# Design review: a helical minibinder against L-rhamnose mutarotase

The starting design is a 63-residue, three-helix minibinder modelled against a mostly helical surface of L-rhamnose mutarotase from Cytophagales. Structures and outcomes alike come from computation, not from an assay.

Target: MKQFAKTILLKNDPNLIATYLHYHNHIWLEVVQSFRKVGVEDIRIWMIGRRLFMLMTTTDAFDPNTDFDKYLSLHPKNEEWEELMKTFQEKAPEAKPDEHWADMELIFQMPH

Starting design: QNKKEARLFILIMELLNEADRIKKKDPGRAKALEEEAARLIKEVEDPDVKRVLEKMLRRIAAQ

Helices 1 and 3 face the target. On helix 1, binder Phe9 rests against target Thr19 and Tyr23, Ile10 against target His22, and Met13 against target Tyr23 and Trp28. On helix 3, binder Val49 meets target Thr87, Val52 meets target Glu83 and Leu84, and Met56 meets target Trp28 and Glu80. Beside this nonpolar strip, binder Lys55 forms salt bridges with target Glu79 and Glu83, while binder Arg59 lies against target Pro76 and pairs with target Glu80.

Each step edits the working design, meaning the best so far, and is compared with it.

## 1. Glutamate 5 to methionine, arginine 59 to tryptophan

Changing glutamate 5 to methionine and arginine 59 to tryptophan is computed to be strongly unfavorable, and neither edit is kept. Binder Glu5 has no consistent target contact, whereas Arg59 pairs with target Glu80. Tryptophan cannot supply that charge, a plausible cost, but the variant has no reliably modelled placement and the two effects cannot be separated.

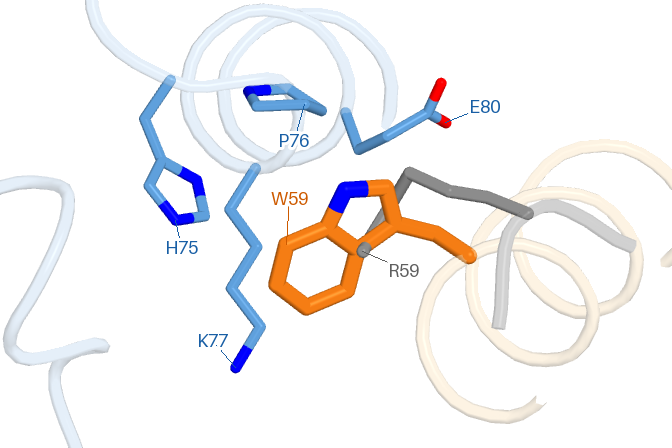
Arginine 59 to tryptophan, with the old side chain in gray, the new one in orange, and target His75, Pro76, Lys77 and Glu80 in blue. These views use one predicted model apiece and draw its polar contacts as dashes; the text goes by what most predictions agree on, which may be fewer bonds.

## 2. Glutamate 5 to glutamine

Glutamate 5 to glutamine leaves the ranking about the same and is not adopted at this step. The edit removes a charge while preserving size, and neither side chain holds a contact with the target here.

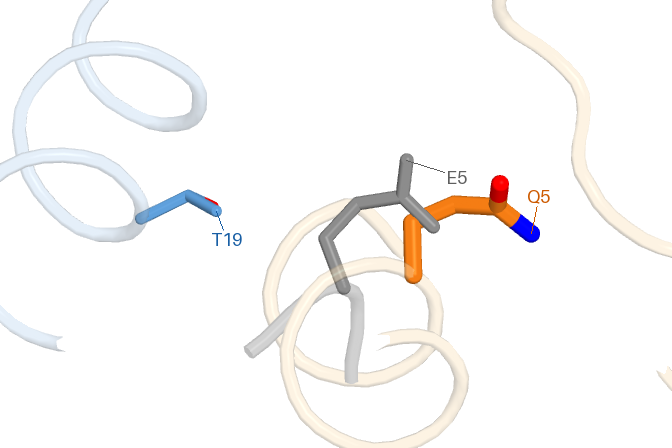
Glutamate 5 to glutamine, shown with target Thr19.

## 3. Aspartate 20 to isoleucine

With aspartate 20 changed to isoleucine, the design ranks far lower, so aspartate stays. Binder Asp20, on helix 1, only grazes target Lys77, and the variant cannot be placed with confidence. A nonpolar group would suit that lysine less well than a carboxylate, though so faint a contact hardly explains so large a drop.

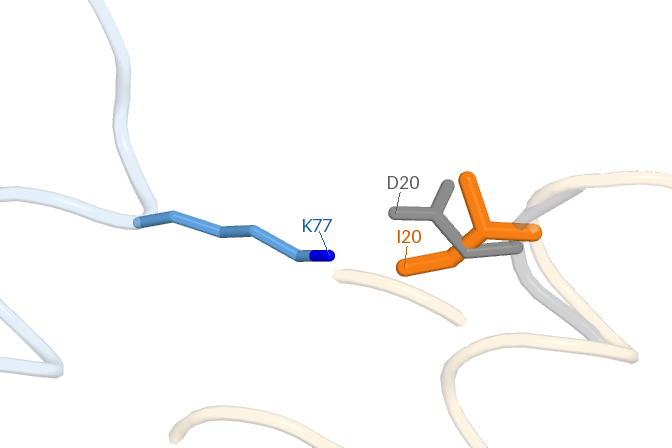
Aspartate 20 to isoleucine near target Lys77, with the variant laid onto the earlier design's pose.

## 4. Phenylalanine 9 to asparagine, arginine 59 to lysine

Together, phenylalanine 9 to asparagine and arginine 59 to lysine rank lower and are dropped. The variant's position on the target is uncertain. Asparagine offers little nonpolar surface to target Thr19 and Tyr23, and lysine, though still positive, has less reach toward target Glu80. Either edit could be responsible.

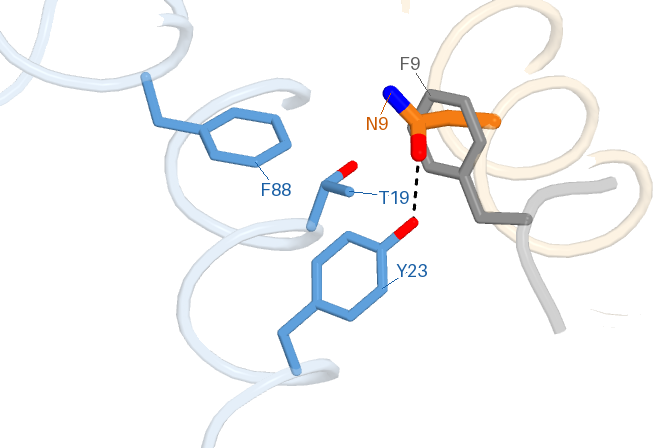
Phenylalanine 9 to asparagine, with target Thr19, Tyr23 and Phe88.

## 5. Aspartate 20 to asparagine

Aspartate 20 to asparagine is computed to be strongly unfavorable and is set aside. The light contact with target Lys77 gives way to a complex too uncertain to read. Asparagine keeps the shape and polarity that isoleucine loses, yet both lack the negative charge, which suggests that the charge itself matters.

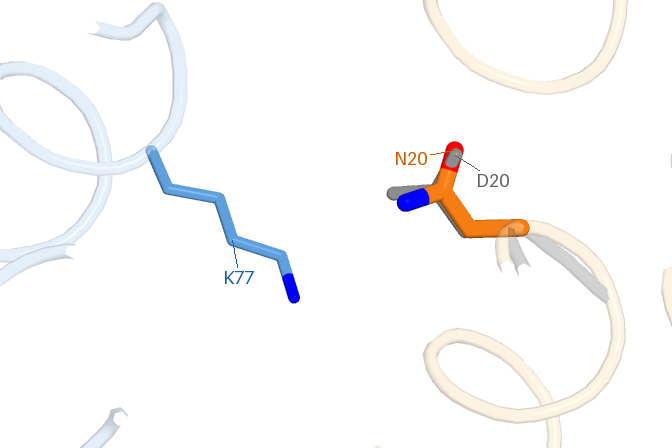
Aspartate 20 to asparagine beside target Lys77, superposed on the earlier design's pose.

## 6. Aspartate 48 to alanine

The ranking holds roughly level for aspartate 48 to alanine, and the working design is unchanged. Binder Asp48, on helix 3, brushes target Thr87, and alanine settles against it more fully. That small nonpolar contact brings no evident advantage.

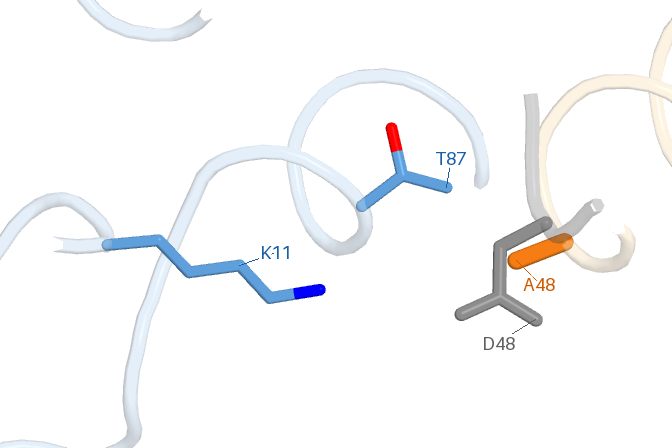
Aspartate 48 to alanine, with target Lys11 and Thr87.

## 7. Glycine 28 to alanine

Glycine 28 to alanine is computed to be neutral and is not carried forward. Alanine generally suits a helix better, but this position is on helix 2, and neither residue engages the target.

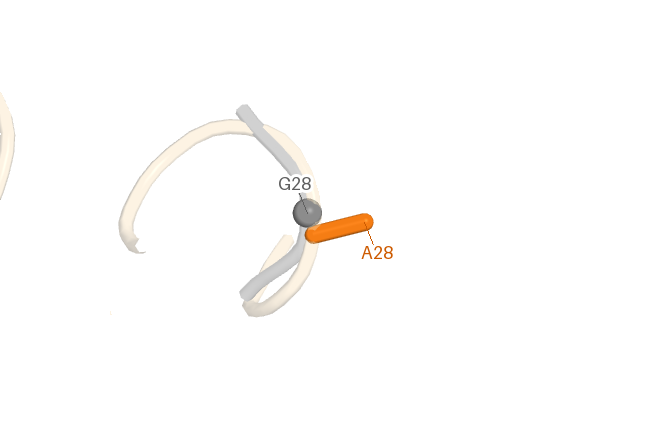
Glycine 28 to alanine, with no target residue close enough to draw.

## 8. Valine 52 to histidine

Changing valine 52 to histidine sends the design far lower in rank, and valine is retained. Binder Val52 fits against target Glu83 and Leu84, in the middle of helix 3's contact face. A larger, more polar ring probably fits poorly there, although no dependable pose is available to confirm it.

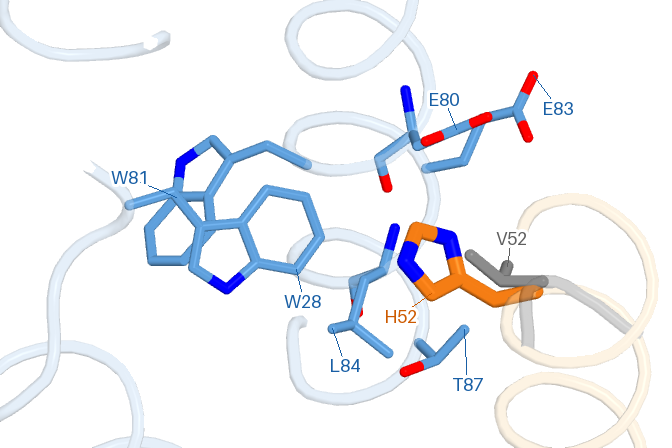
Valine 52 to histidine, laid onto the earlier design's pose among target Trp28, Glu80, Trp81, Glu83, Leu84 and Thr87.

## 9. Alanine 61 to glutamate

Alanine 61 to glutamate ranks alongside the working design and does not replace it. Near the end of helix 3, neither residue has a lasting target contact, so the added charge seems to have nothing to act on.

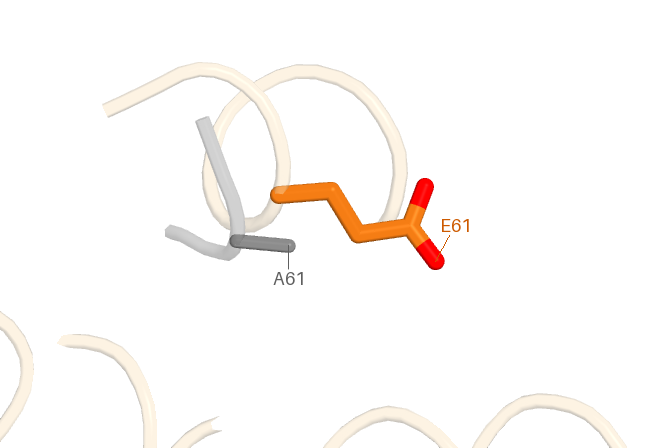
Alanine 61 to glutamate, with no target residue within drawing range.

## 10. Asparagine 2 to isoleucine, isoleucine 10 to leucine

Asparagine 2 to isoleucine with isoleucine 10 to leucine makes no clear difference, and neither is kept. In the binder's opening loop, Asn2 skims target Asn15, whereas Ile2 lies against target Pro14, Asn15 and Ala18. Binder position 10 shifts from target His22 to His26, and binder Lys55 loses its salt bridge to target Glu79. Gains and losses may offset each other.

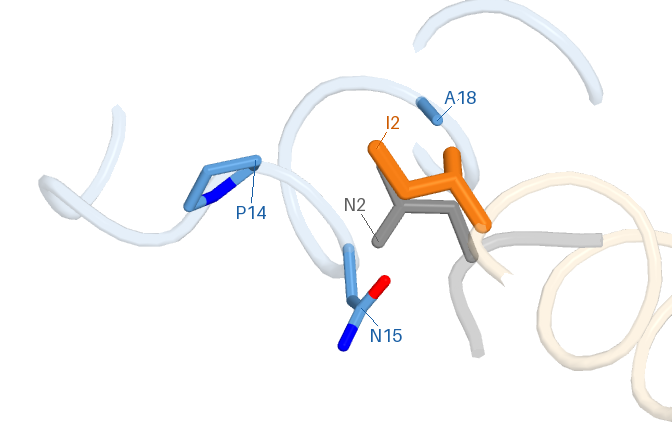
Asparagine 2 to isoleucine, with target Pro14, Asn15 and Ala18.

## 11. Lysine 55 to arginine

The computed effect of lysine 55 to arginine is negligible, so lysine remains. Binder Lys55 bridges target Glu79 and Glu83, while arginine leans on and pairs with target Glu79 alone. Either positive side chain appears to serve this acidic patch.

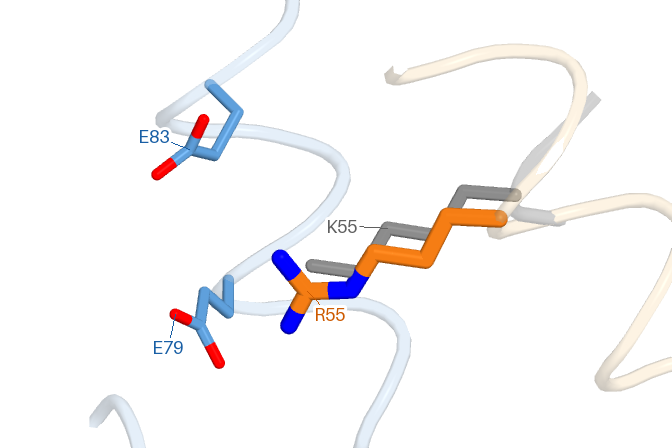
Lysine 55 to arginine, with target Glu79 and Glu83.

## 12. Phenylalanine 9 to methionine

Phenylalanine 9 to methionine is computed to be strongly favorable, and the variant becomes the working design. Where the ring rests on target Thr19 and Tyr23, binder Met9 reaches target Phe88 and makes a backbone hydrogen bond with target Tyr23. Methionine stays nonpolar, unlike the asparagine of step 4, but is slimmer and more flexible than phenylalanine. It may therefore thread toward target Phe88 and let helix 1 seat better.

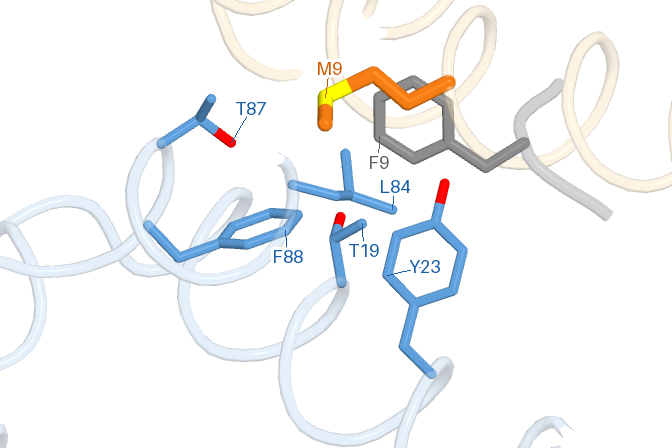
Phenylalanine 9 to methionine, among target Thr19, Tyr23, Leu84, Thr87 and Phe88.

## 13. Lysine 3 to arginine, valine 52 to proline

Combining lysine 3 to arginine with valine 52 to proline ranks far lower than the Met9 working design, and both edits are discarded. Binder position 3 touches target Asn15 either way. Binder Pro52 keeps target Glu83 but loses target Leu84, which binder Met13 now contacts. Proline is the likelier cause, since it disrupts a helix's hydrogen bonding, but it is not tested alone.

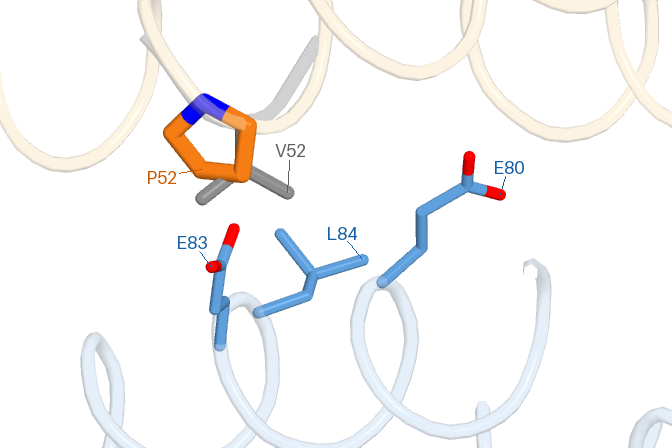
Valine 52 to proline, with target Glu80, Glu83 and Leu84.

## 14. Methionine 13 to tyrosine, arginine 59 to lysine

Methionine 13 to tyrosine plus arginine 59 to lysine is computed to be strongly unfavorable, leaving the working design as it is. No trustworthy pose emerges. Tyrosine may crowd target Tyr23 and Trp28, where binder Met13 fits, and lysine may pair less well with target Glu80. As in step 4, the lysine's share is unknown.

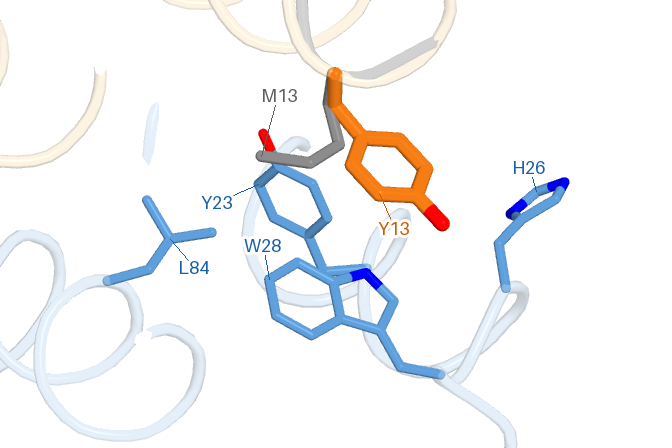
Methionine 13 to tyrosine, overlaid on the earlier design's pose with target Tyr23, His26, Trp28 and Leu84.

## 15. Arginine 59 to tyrosine

On its own, arginine 59 to tyrosine ranks far lower and is not kept. Binder Arg59 lies along target Pro76 and Glu80 and forms a salt bridge with the latter, while the variant has no well-defined placement. An uncharged ring apparently cannot replace that pairing, which also fits the tryptophan result in step 1.

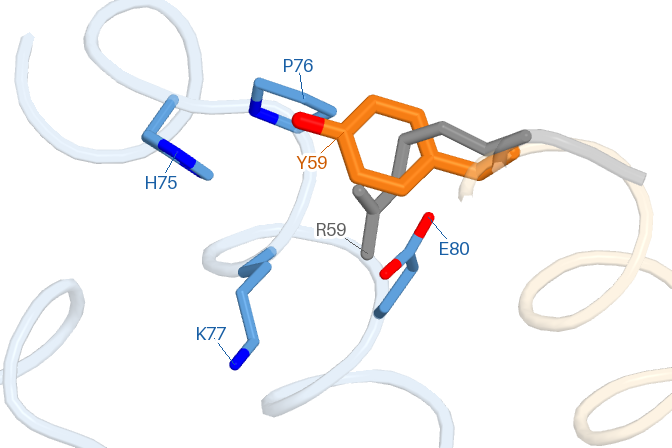
Arginine 59 to tyrosine, laid onto the earlier design's pose beside target His75, Pro76, Lys77 and Glu80.

## 16. Glutamate 5 to glutamine, aspartate 46 to asparagine

Glutamate 5 to glutamine with aspartate 46 to asparagine ranks higher, and both edits enter the working design. Binder position 5, previously without a stable contact, now rests on target Asn15 and makes a backbone hydrogen bond with it. Binder position 46, in a loop, trades a glancing contact with target Lys11 for one with target Leu16.

Nearby, target Asn15 also gains a backbone hydrogen bond with binder Ala6 and a contact with binder Met9. Binder Lys3 moves from target Asn15 to Ala18, and binder Asn2 loses its hydrogen bond and packing with target Asp13. Removing two negative charges may help this end settle. Neither edit can take sole credit: Gln5 alone is neutral in step 2, but that design still has Phe9.

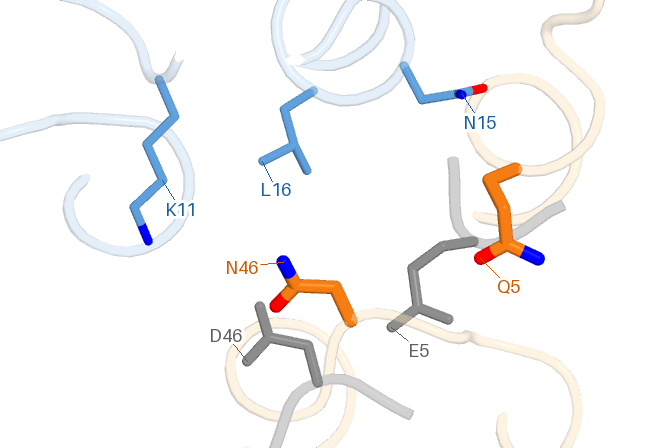
Glutamate 5 to glutamine and aspartate 46 to asparagine, with target Lys11, Asn15 and Leu16.

## The resulting design

The best design carries Gln5, Met9 and Asn46. It ranks far higher than the start, and its interface is predicted with confidence.

Final design: QNKKQARLMILIMELLNEADRIKKKDPGRAKALEEEAARLIKEVENPDVKRVLEKMLRRIAAQ

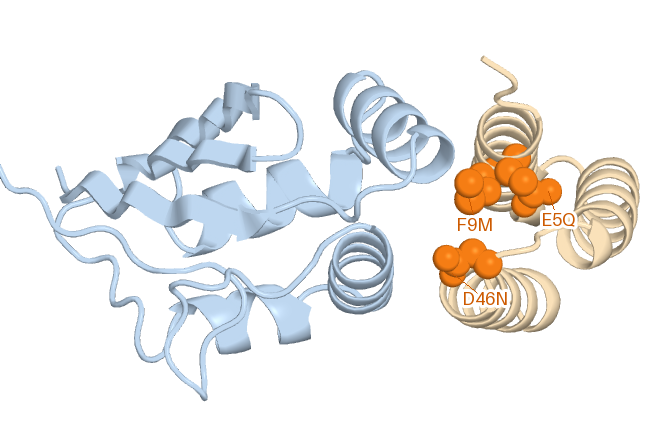
The whole final complex, with the target in pale blue, the binder in pale orange and the side chains that differ from the start as orange spheres.

## What this target wants from a binder

The predictions favor a nonpolar center of modest bulk. The clearest preference is flexible methionine at binder position 9, which ends up against target Asn15, Leu16 and Thr19, with a backbone hydrogen bond to target Tyr23. Binder Met13 and Met56 cover target Trp28, compact Val52 fits target Glu83 and Leu84, Ile10 meets target His22, and Val49 meets target Phe88.

Around that center, they favor complementary charges: binder Arg59 for target Glu80, lysine or arginine at 55 for the target's Glu79 and Glu83 patch, and binder Asp20, which in the final model forms a salt bridge with target Lys77 despite nearby target Glu30. Neutral amides at binder positions 5 and 46 are favored as a pair, with the start of helix 1 hydrogen-bonded to target Asn15.

The edits tried at binder positions 28, 48 and 61 offer little. The predictions argue against removing the charge at 20, placing an aromatic ring at 59 or putting histidine at 52. Proline at 52, asparagine at 9, tyrosine at 13 and lysine at 59 also warrant caution, though each is seen only alongside another edit.